# Tuning a nanobody against a PadR family regulator

The target is a PadR family transcriptional regulator from unclassified Nocardioides.

Target sequence: MERVSTSLLKVGTALLASPHSVHWGYELSRSTGVRAGTMYPILGRMLDSGWLHDGWEEPGSNGGRPPRRYYRLTEVGIAELTSLLAARSVPRSNGVKSARPQVGRA

Starting nanobody, numbered sequentially: QVQLVESGGGLAKPGGSLRLSCVATGTLSSINGMGWYRQAPGKDRELVAEILSTGYINYADSVKGRFTISRDDAKNAVYLQMSDLKSEDTAVYYCNIADFVSTRSGFRIYNYWGQGTRVTVSS

Predicted structure:
Amino acid sequence: MERVSTSLLKVGTALLASPHSVHWGYELSRSTGVRAGTMYPILGRMLDSGWLHDGWEEPGSNGGRPPRRYYRLTEVGIAELTSLLAARSVPRSNGVKSARPQVGRA
Amino acid sequence: QVQLVESGGGLAKPGGSLRLSCVATGTLSSINGMGWYRQAPGKDRELVAEILSTGYINYADSVKGRFTISRDDAKNAVYLQMSDLKSEDTAVYYCNIADFVSTRSGFRIYNYWGQGTRVTVSS
């Protein structure tokens, strides 16, 4: 993943909210607000990078609807997305300004 | 081997309420989703409601605001509270549980179905 878009961050955040679950693309689109035309290329790049596995429902067991394709984070994907999101987080505005030197030294 | 047992169907008047229950028994790996489908005479089976392990809930447009799905993972159970029943809700209702099974190359989803419980809404 060389390019990091807002949509990538939204999809990554949704995946990390349930990092050990399988995710259906329609569900991800609805929960993130990322349209299918943007989201499925993102999922494809995550698959190509080894961040996701995909899987299918068994054919013929779906109650007459088409089988769904599901996605699940790999351990690599969890690590990479966690790192990516941490690097792009807004700095914490707390009393402990961890990157800020102490004022009033003396 | 997995068995799903539905209960709670029966006869209701328009405007009435029923609560469907479904309990899964047997060997399940990790439940991905639970749902209710229905089939009216002469029609195809259709989704009524589903609830995924992520917490995502989906309702058919025809039941939104009237039906509520819930799940109890400790009991491997899924419920459908049906309110403001209409004659169009008359159907056989089928419980569905989707089991997530890890494989060497990823995973597969296996769907299990109950035998169905009949709901009849008539004056």

All structures and binding effects here are computed, not measured, and reflect how a structure prediction model judges the interface.

## CDR3 and CDR2 on the target's surface

Step 1. Can F100Q be regarded as beneficial for engaging the target?

Prediction: No, it is inconsequential. The binder's F100, in CDR3, rests against target V22 and R72. Glutamine keeps V22, loses R72 and hydrogen-bonds to the backbone of target H20 and V22. Polar contacts seem to make up for the ring, and the starting design stays.

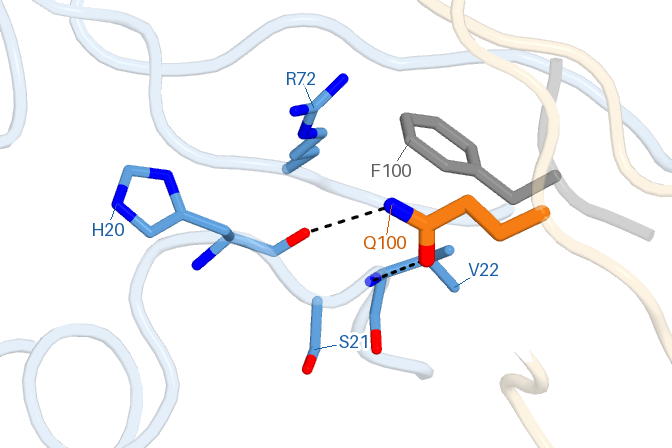
F100Q near target H20, V22 and R72, with the old side chain gray, the new one orange and the target blue. These views use one predicted model apiece and draw its polar contacts as dashes; the text counts only contacts that most of the models share.

Step 2. Consider T54N+S105Y. Does it raise, lower or preserve binding?

Prediction: It lowers it. In CDR2, T54 hydrogen-bonds to and lies against target E27, while CDR3's S105 only grazes target H53. The model cannot place the variant reliably, so the cause is unclear.

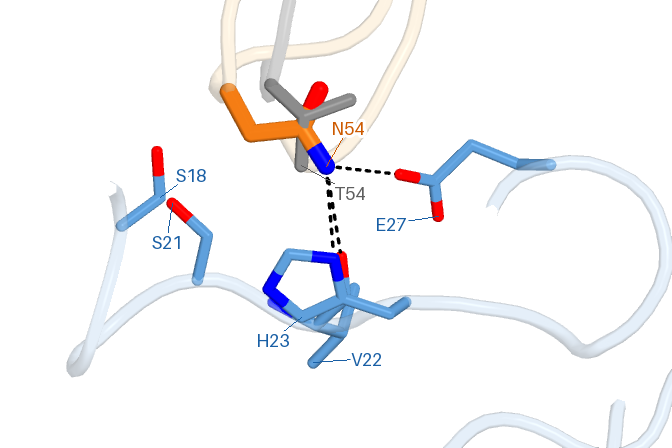
T54N beside target S18, V22 and E27.

Step 3. Does Y56R+F107K bind more tightly than the best design so far?

Prediction: No, far less tightly. CDR2's Y56 lies on target helix residues Y26, E27 and R30, and CDR3's F107 covers a patch including target V22, Y70 and R72. No dependable pose emerges. Both rings become positive side chains near target arginines, so repulsion and lost packing are plausible causes.

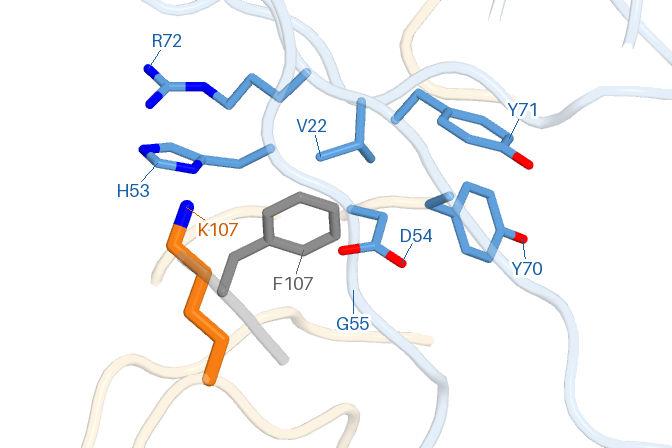
F107K laid onto the earlier pose, near target V22, Y70 and R72.

Step 4. Does T54Q+I109M leave binding unchanged?

Prediction: Yes, essentially unchanged. Q54 keeps the hydrogen bond to target E27 and adds one to V22's backbone. In CDR3, M109 retains isoleucine's contacts with target E57 and Y70 and its backbone pairing with E58, and also reaches V22 and W24. The binder's F107 loses some packing, perhaps offsetting these gains.

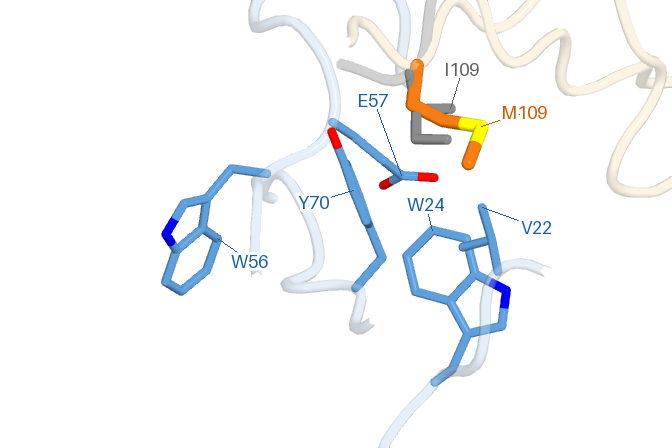
I109M among target V22, W24, E57 and Y70.

## Charged partners and the loop around target V22

Step 5. Suppose we introduce E50N+R108V. What happens to binding?

Prediction: Binding decreases sharply. CDR2's E50 forms a salt bridge with target R68, and CDR3's R108 forms one with target E58. Neutral replacements can make neither, but with the variant's placement uncertain, we cannot tell which loss matters.

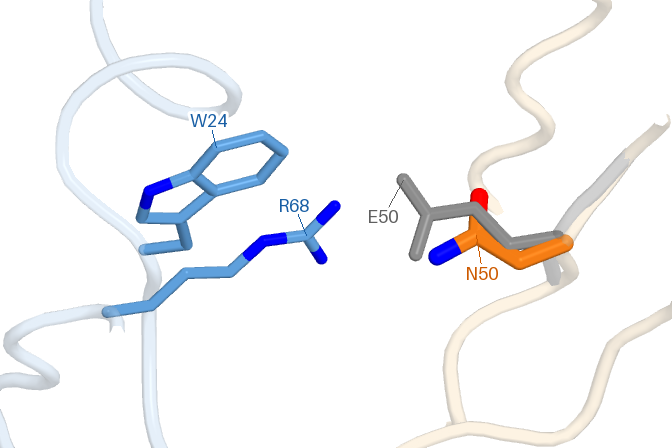
E50N laid onto the earlier pose, near target W24 and R68.

Step 6. Would N32F+E50P hurt the binder's grip?

Prediction: Yes, it would weaken binding greatly, leaving no trustworthy pose. CDR1's N32 sits against target V22, where phenylalanine may be too bulky. Proline removes the binder's E50 charge and could distort its backbone. Either could be responsible.

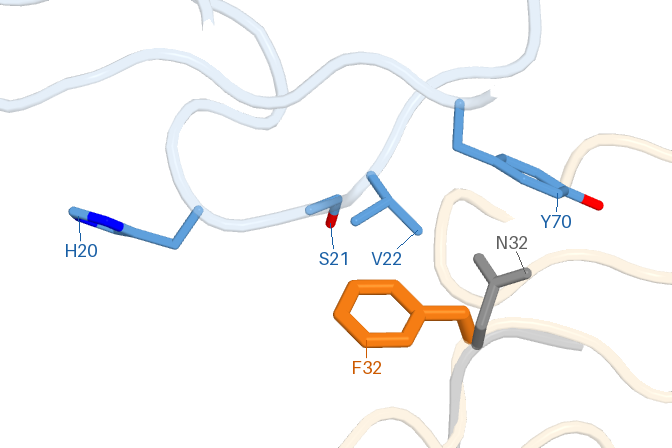
N32F laid onto the earlier pose, near target S21, V22 and Y70.

Step 7. Can F107V+R108K be counted as beneficial?

Prediction: No, it makes little difference. Valine keeps only target Y70 and R72 from the ring's broad patch, and lysine loses the salt bridge to target E58. Meanwhile, binder N32 and E50 gain hydrogen bonds to target W24 and Y26, respectively. The CDR3 contacts that were lost look replaceable.

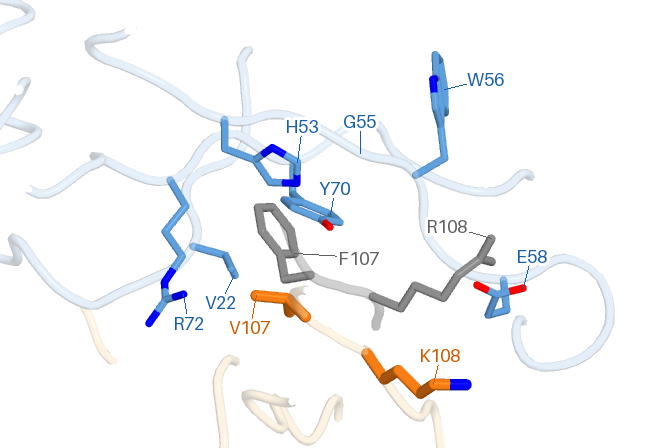
F107V+R108K near target E58, Y70 and R72.

Step 8. Consider L52M. Does binding rise, fall or hold?

Prediction: It holds. CDR2's L52 leans on target E27. Methionine, also hydrophobic but more flexible, keeps that contact and reaches target Y70 without evident benefit.

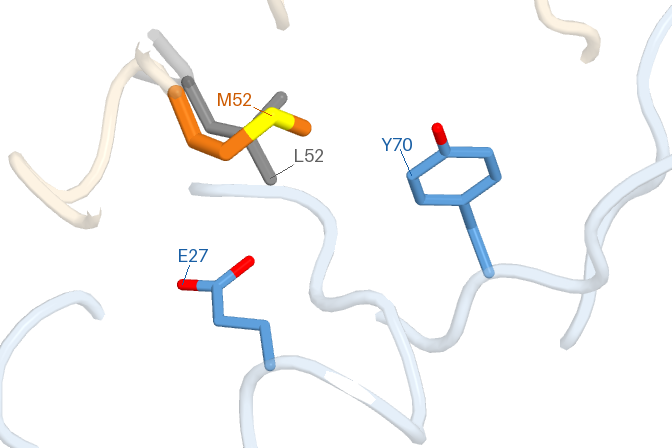
L52M beside target E27 and Y70.

Step 9. Does F107L+Y110D bind more tightly than the best design so far, still the starting one?

Prediction: No, about as tightly. L107 retreats to target Y70, touching it and making a backbone hydrogen bond. In CDR3, Y110 rested on target E58, but aspartate has no lasting contact, perhaps because both are negative. Binder R108 and I109 also lose their bonds to E58, while new hydrogen bonds from binder N32 and E50 may compensate.

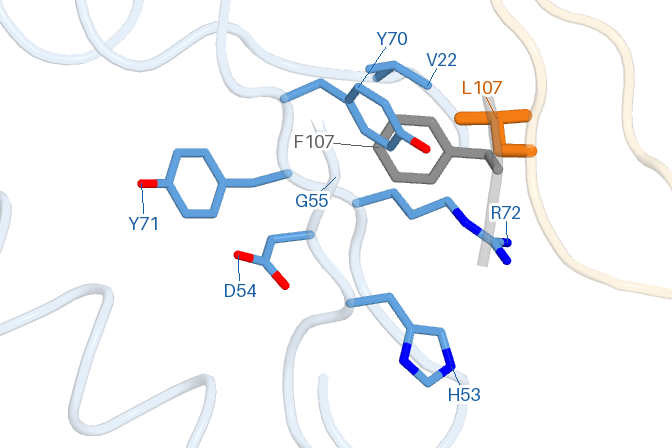
F107L near target V22, Y70 and R72.

## The helix bearing target Y26, E27 and R30

Step 10. Does N32D+Y56P leave binding unchanged?

Prediction: No, binding goes down steeply, and the pose becomes uncertain. Aspartate brings a charge to the contact with hydrophobic target V22, while proline removes the binder's ring from the helix and constrains its backbone. Their effects cannot be separated.

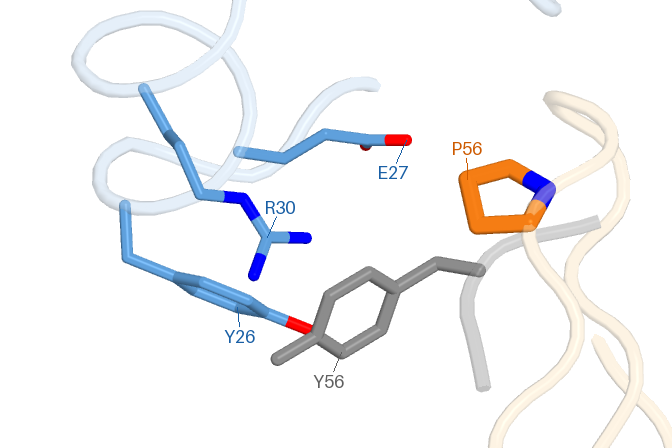
Y56P beside target Y26, E27 and R30.

Step 11. What happens to binding if we introduce Y56F+F107Y?

Prediction: Binding increases. F56 covers target Y26, E27 and R30 as tyrosine did, so the hydroxyl appears dispensable. Y107 gives up the broad packing for a backbone hydrogen bond to target Y70. Elsewhere, binder E50 and N58 gain hydrogen bonds to target Y26 and R30, respectively, and F100 reaches target Y70. The interface seems to settle differently, though neither mutation can be credited alone. Both are carried forward.

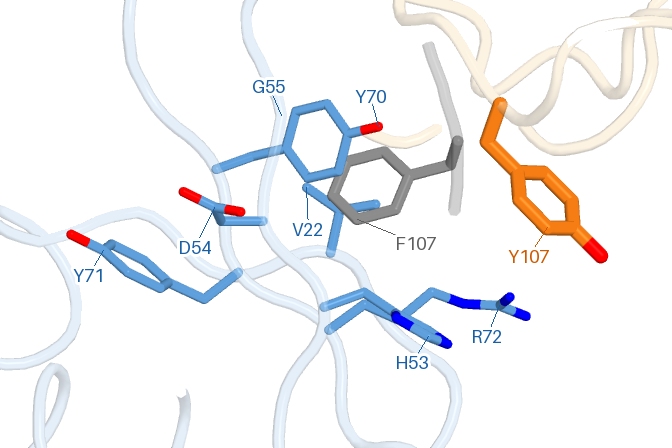
F107Y near target V22, Y70 and R72.

Step 12. Would L52A+F56N loosen the binder's hold?

Prediction: Yes, severely, and no reliable pose remains. Alanine shortens the side chain facing target E27, and asparagine replaces the ring lying across the helix. Together they probably strip too much nonpolar surface from CDR2.

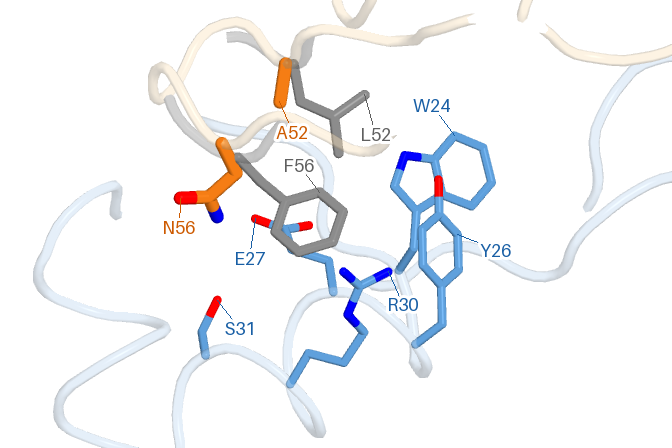
L52A+F56N laid onto the earlier pose, near target Y26, E27 and R30.

Step 13. Can N58D+Y110N be regarded as an improvement?

Prediction: No, it is inconsequential. In CDR2, D58 turns a hydrogen bond with target R30 into a salt bridge. However, N110 loses tyrosine's contacts with target E58 and S61, and binder R108 and I109 lose their bonds to that glutamate. Gain and loss may cancel.

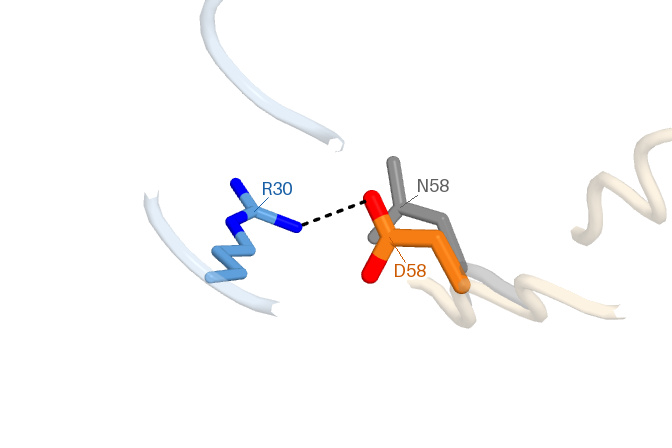
N58D facing target R30.

## Around target E58, W24 and V22

Step 14. Consider Y110R. Does it raise, lower or preserve binding?

Prediction: It raises it. Arginine still lies against target E58 and adds a salt bridge, so its length and charge likely both suit this acidic loop. Binder I109 gains backbone pairing with target W56. The gain comes despite binder E50 and R108 losing their salt bridges to target R68 and E58. Y110R joins the best design so far.

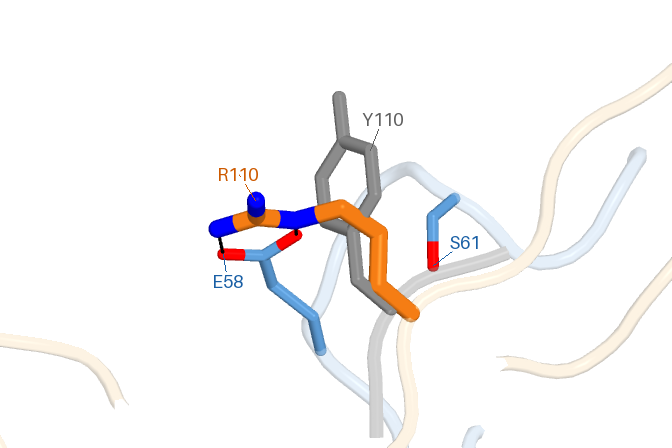
Y110R beside target E58 and S61.

Step 15. Does N32Y+L52H bind more tightly than the best design so far?

Prediction: No, far less tightly. Y32 keeps a hydrogen bond to target W24 but loses asparagine's bond to V22's backbone. H52 trades packing on target E27 for a hydrogen bond, and both new rings press against W24. Binder I109 loses its pairing with target W56. Crowding is possible, but the contacts do not explain so large a drop.

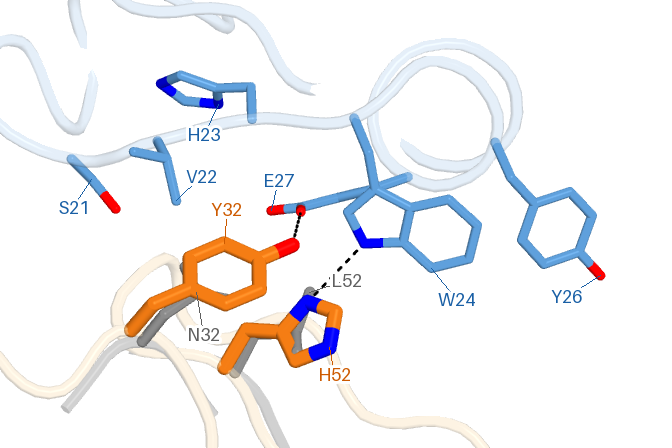
N32Y+L52H around target V22, W24 and E27.

Step 16. Does T54S+F100A leave binding unchanged?

Prediction: No, binding falls a long way. Serine keeps the hydrogen bond to target E27 but loses threonine's packing there and on S18. Alanine hardly reaches target V22 and leaves Y70 and R72, and binder I109 again loses its W56 pairing. Since glutamine was tolerated at 100, the trouble may be lost bulk rather than lost aromaticity, though T54S could contribute.

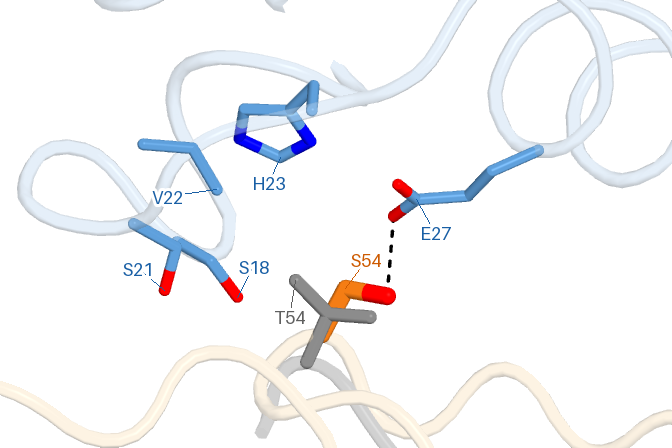
T54S beside target S18, V22 and E27.

## The loop from target E57 to R68

Step 17. Suppose we make R108K. What happens to binding?

Prediction: Binding stays put. By now the binder's R108 only brushes target W56, E58 and Y70, and lysine does the same. Binder R110 loses its packing on target E58 at no clear cost.

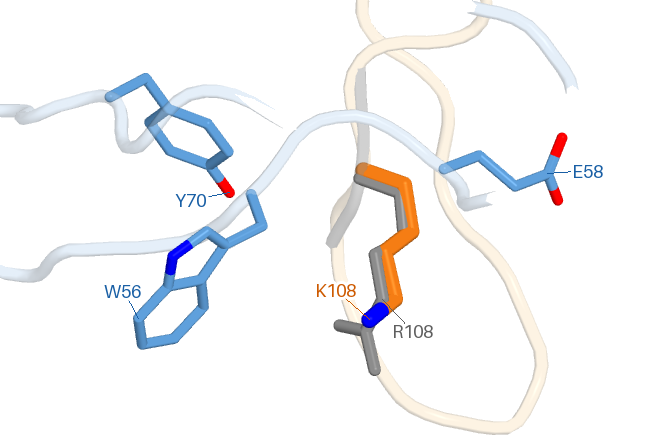
R108K near target W56, E58 and Y70.

Step 18. Would R108M+N111Y hurt the binder's grip?

Prediction: No, it would improve it. M108 settles against target E58. In CDR3, Y111 keeps asparagine's hydrogen bonds to target E57 and S61, trades the one to N62 for packing, lies against E57 and adds a hydrogen bond to R68. A ring with a polar tip plausibly suits this polar loop, though the two mutations share the credit. Binder S53 gains a hydrogen bond to target S21, while N32 and T54 lose theirs to target W24 and E27. Both mutations are kept.

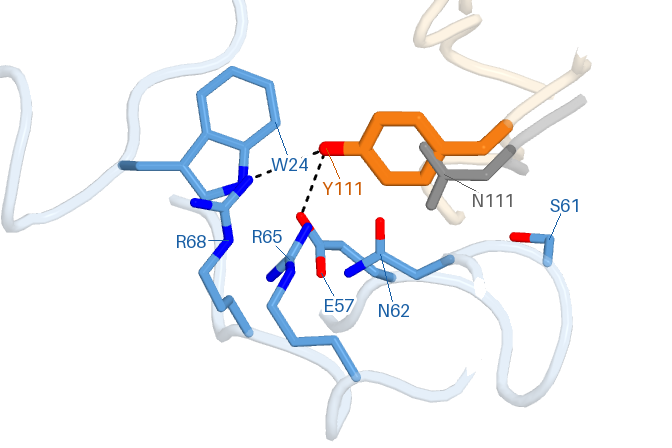
N111Y among target E57, S61, N62 and R68.

Step 19. Can E50V+Y111T be regarded as beneficial?

Prediction: No, it is strongly detrimental, and the model finds no convincing pose. Valine cannot reproduce binder E50's hydrogen bond to target Y26, and threonine is probably too short to span target E57, S61 and R68. Either loss could matter.

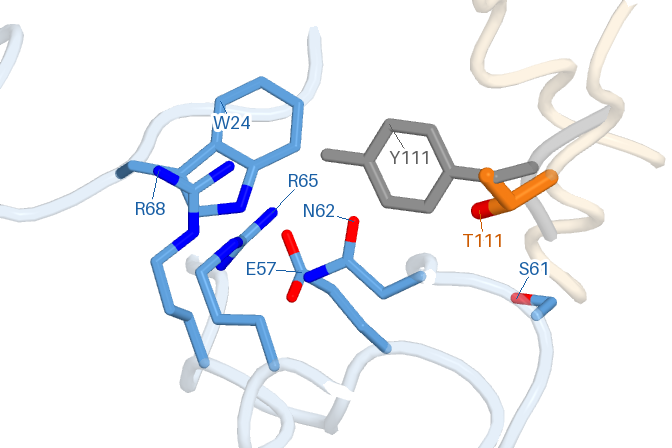
Y111T laid onto the earlier pose, near target E57, S61 and R68.

## What this target wants

The best design overall comes from step 18 and carries Y56F+F107Y+R108M+Y110R+N111Y. It is predicted to bind far better than the start, with a confidently modelled interface.

Final sequence: QVQLVESGGGLAKPGGSLRLSCVATGTLSSINGMGWYRQAPGKDRELVAEILSTGFINYADSVKGRFTISRDDAKNAVYLQMSDLKSEDTAVYYCNIADFVSTRSGYMIRYYWGQGTRVTVSS

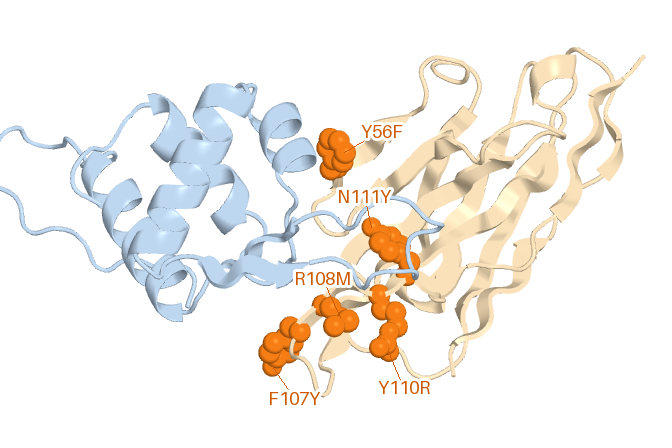
The final complex, with the target pale blue, the binder pale orange and the changed side chains as orange spheres.

On the target's Y26, E27 and R30 helix, the predictions favor an aromatic ring at binder position 56, a sizeable hydrophobic side chain at 52 and glutamate at 50. Near target V22, they favor asparagine at binder 32 and phenylalanine at 100, where glutamine also served.

Along target W56 to R68, they favor CDR3 backbone pairing through I109, arginine at 110 facing target E58, and methionine at 108 together with tyrosine at 111. Framework W113 holds target S61 to G63. Binder positions 107 and 108 look comparatively forgiving.

The predictions disfavor replacing binder N32 or E50, removing the ring at 56, and shrinking 52, 100 or 111. Each warning comes from paired mutations, so none convicts a single position. Extra contacts alone do not guarantee better predicted binding.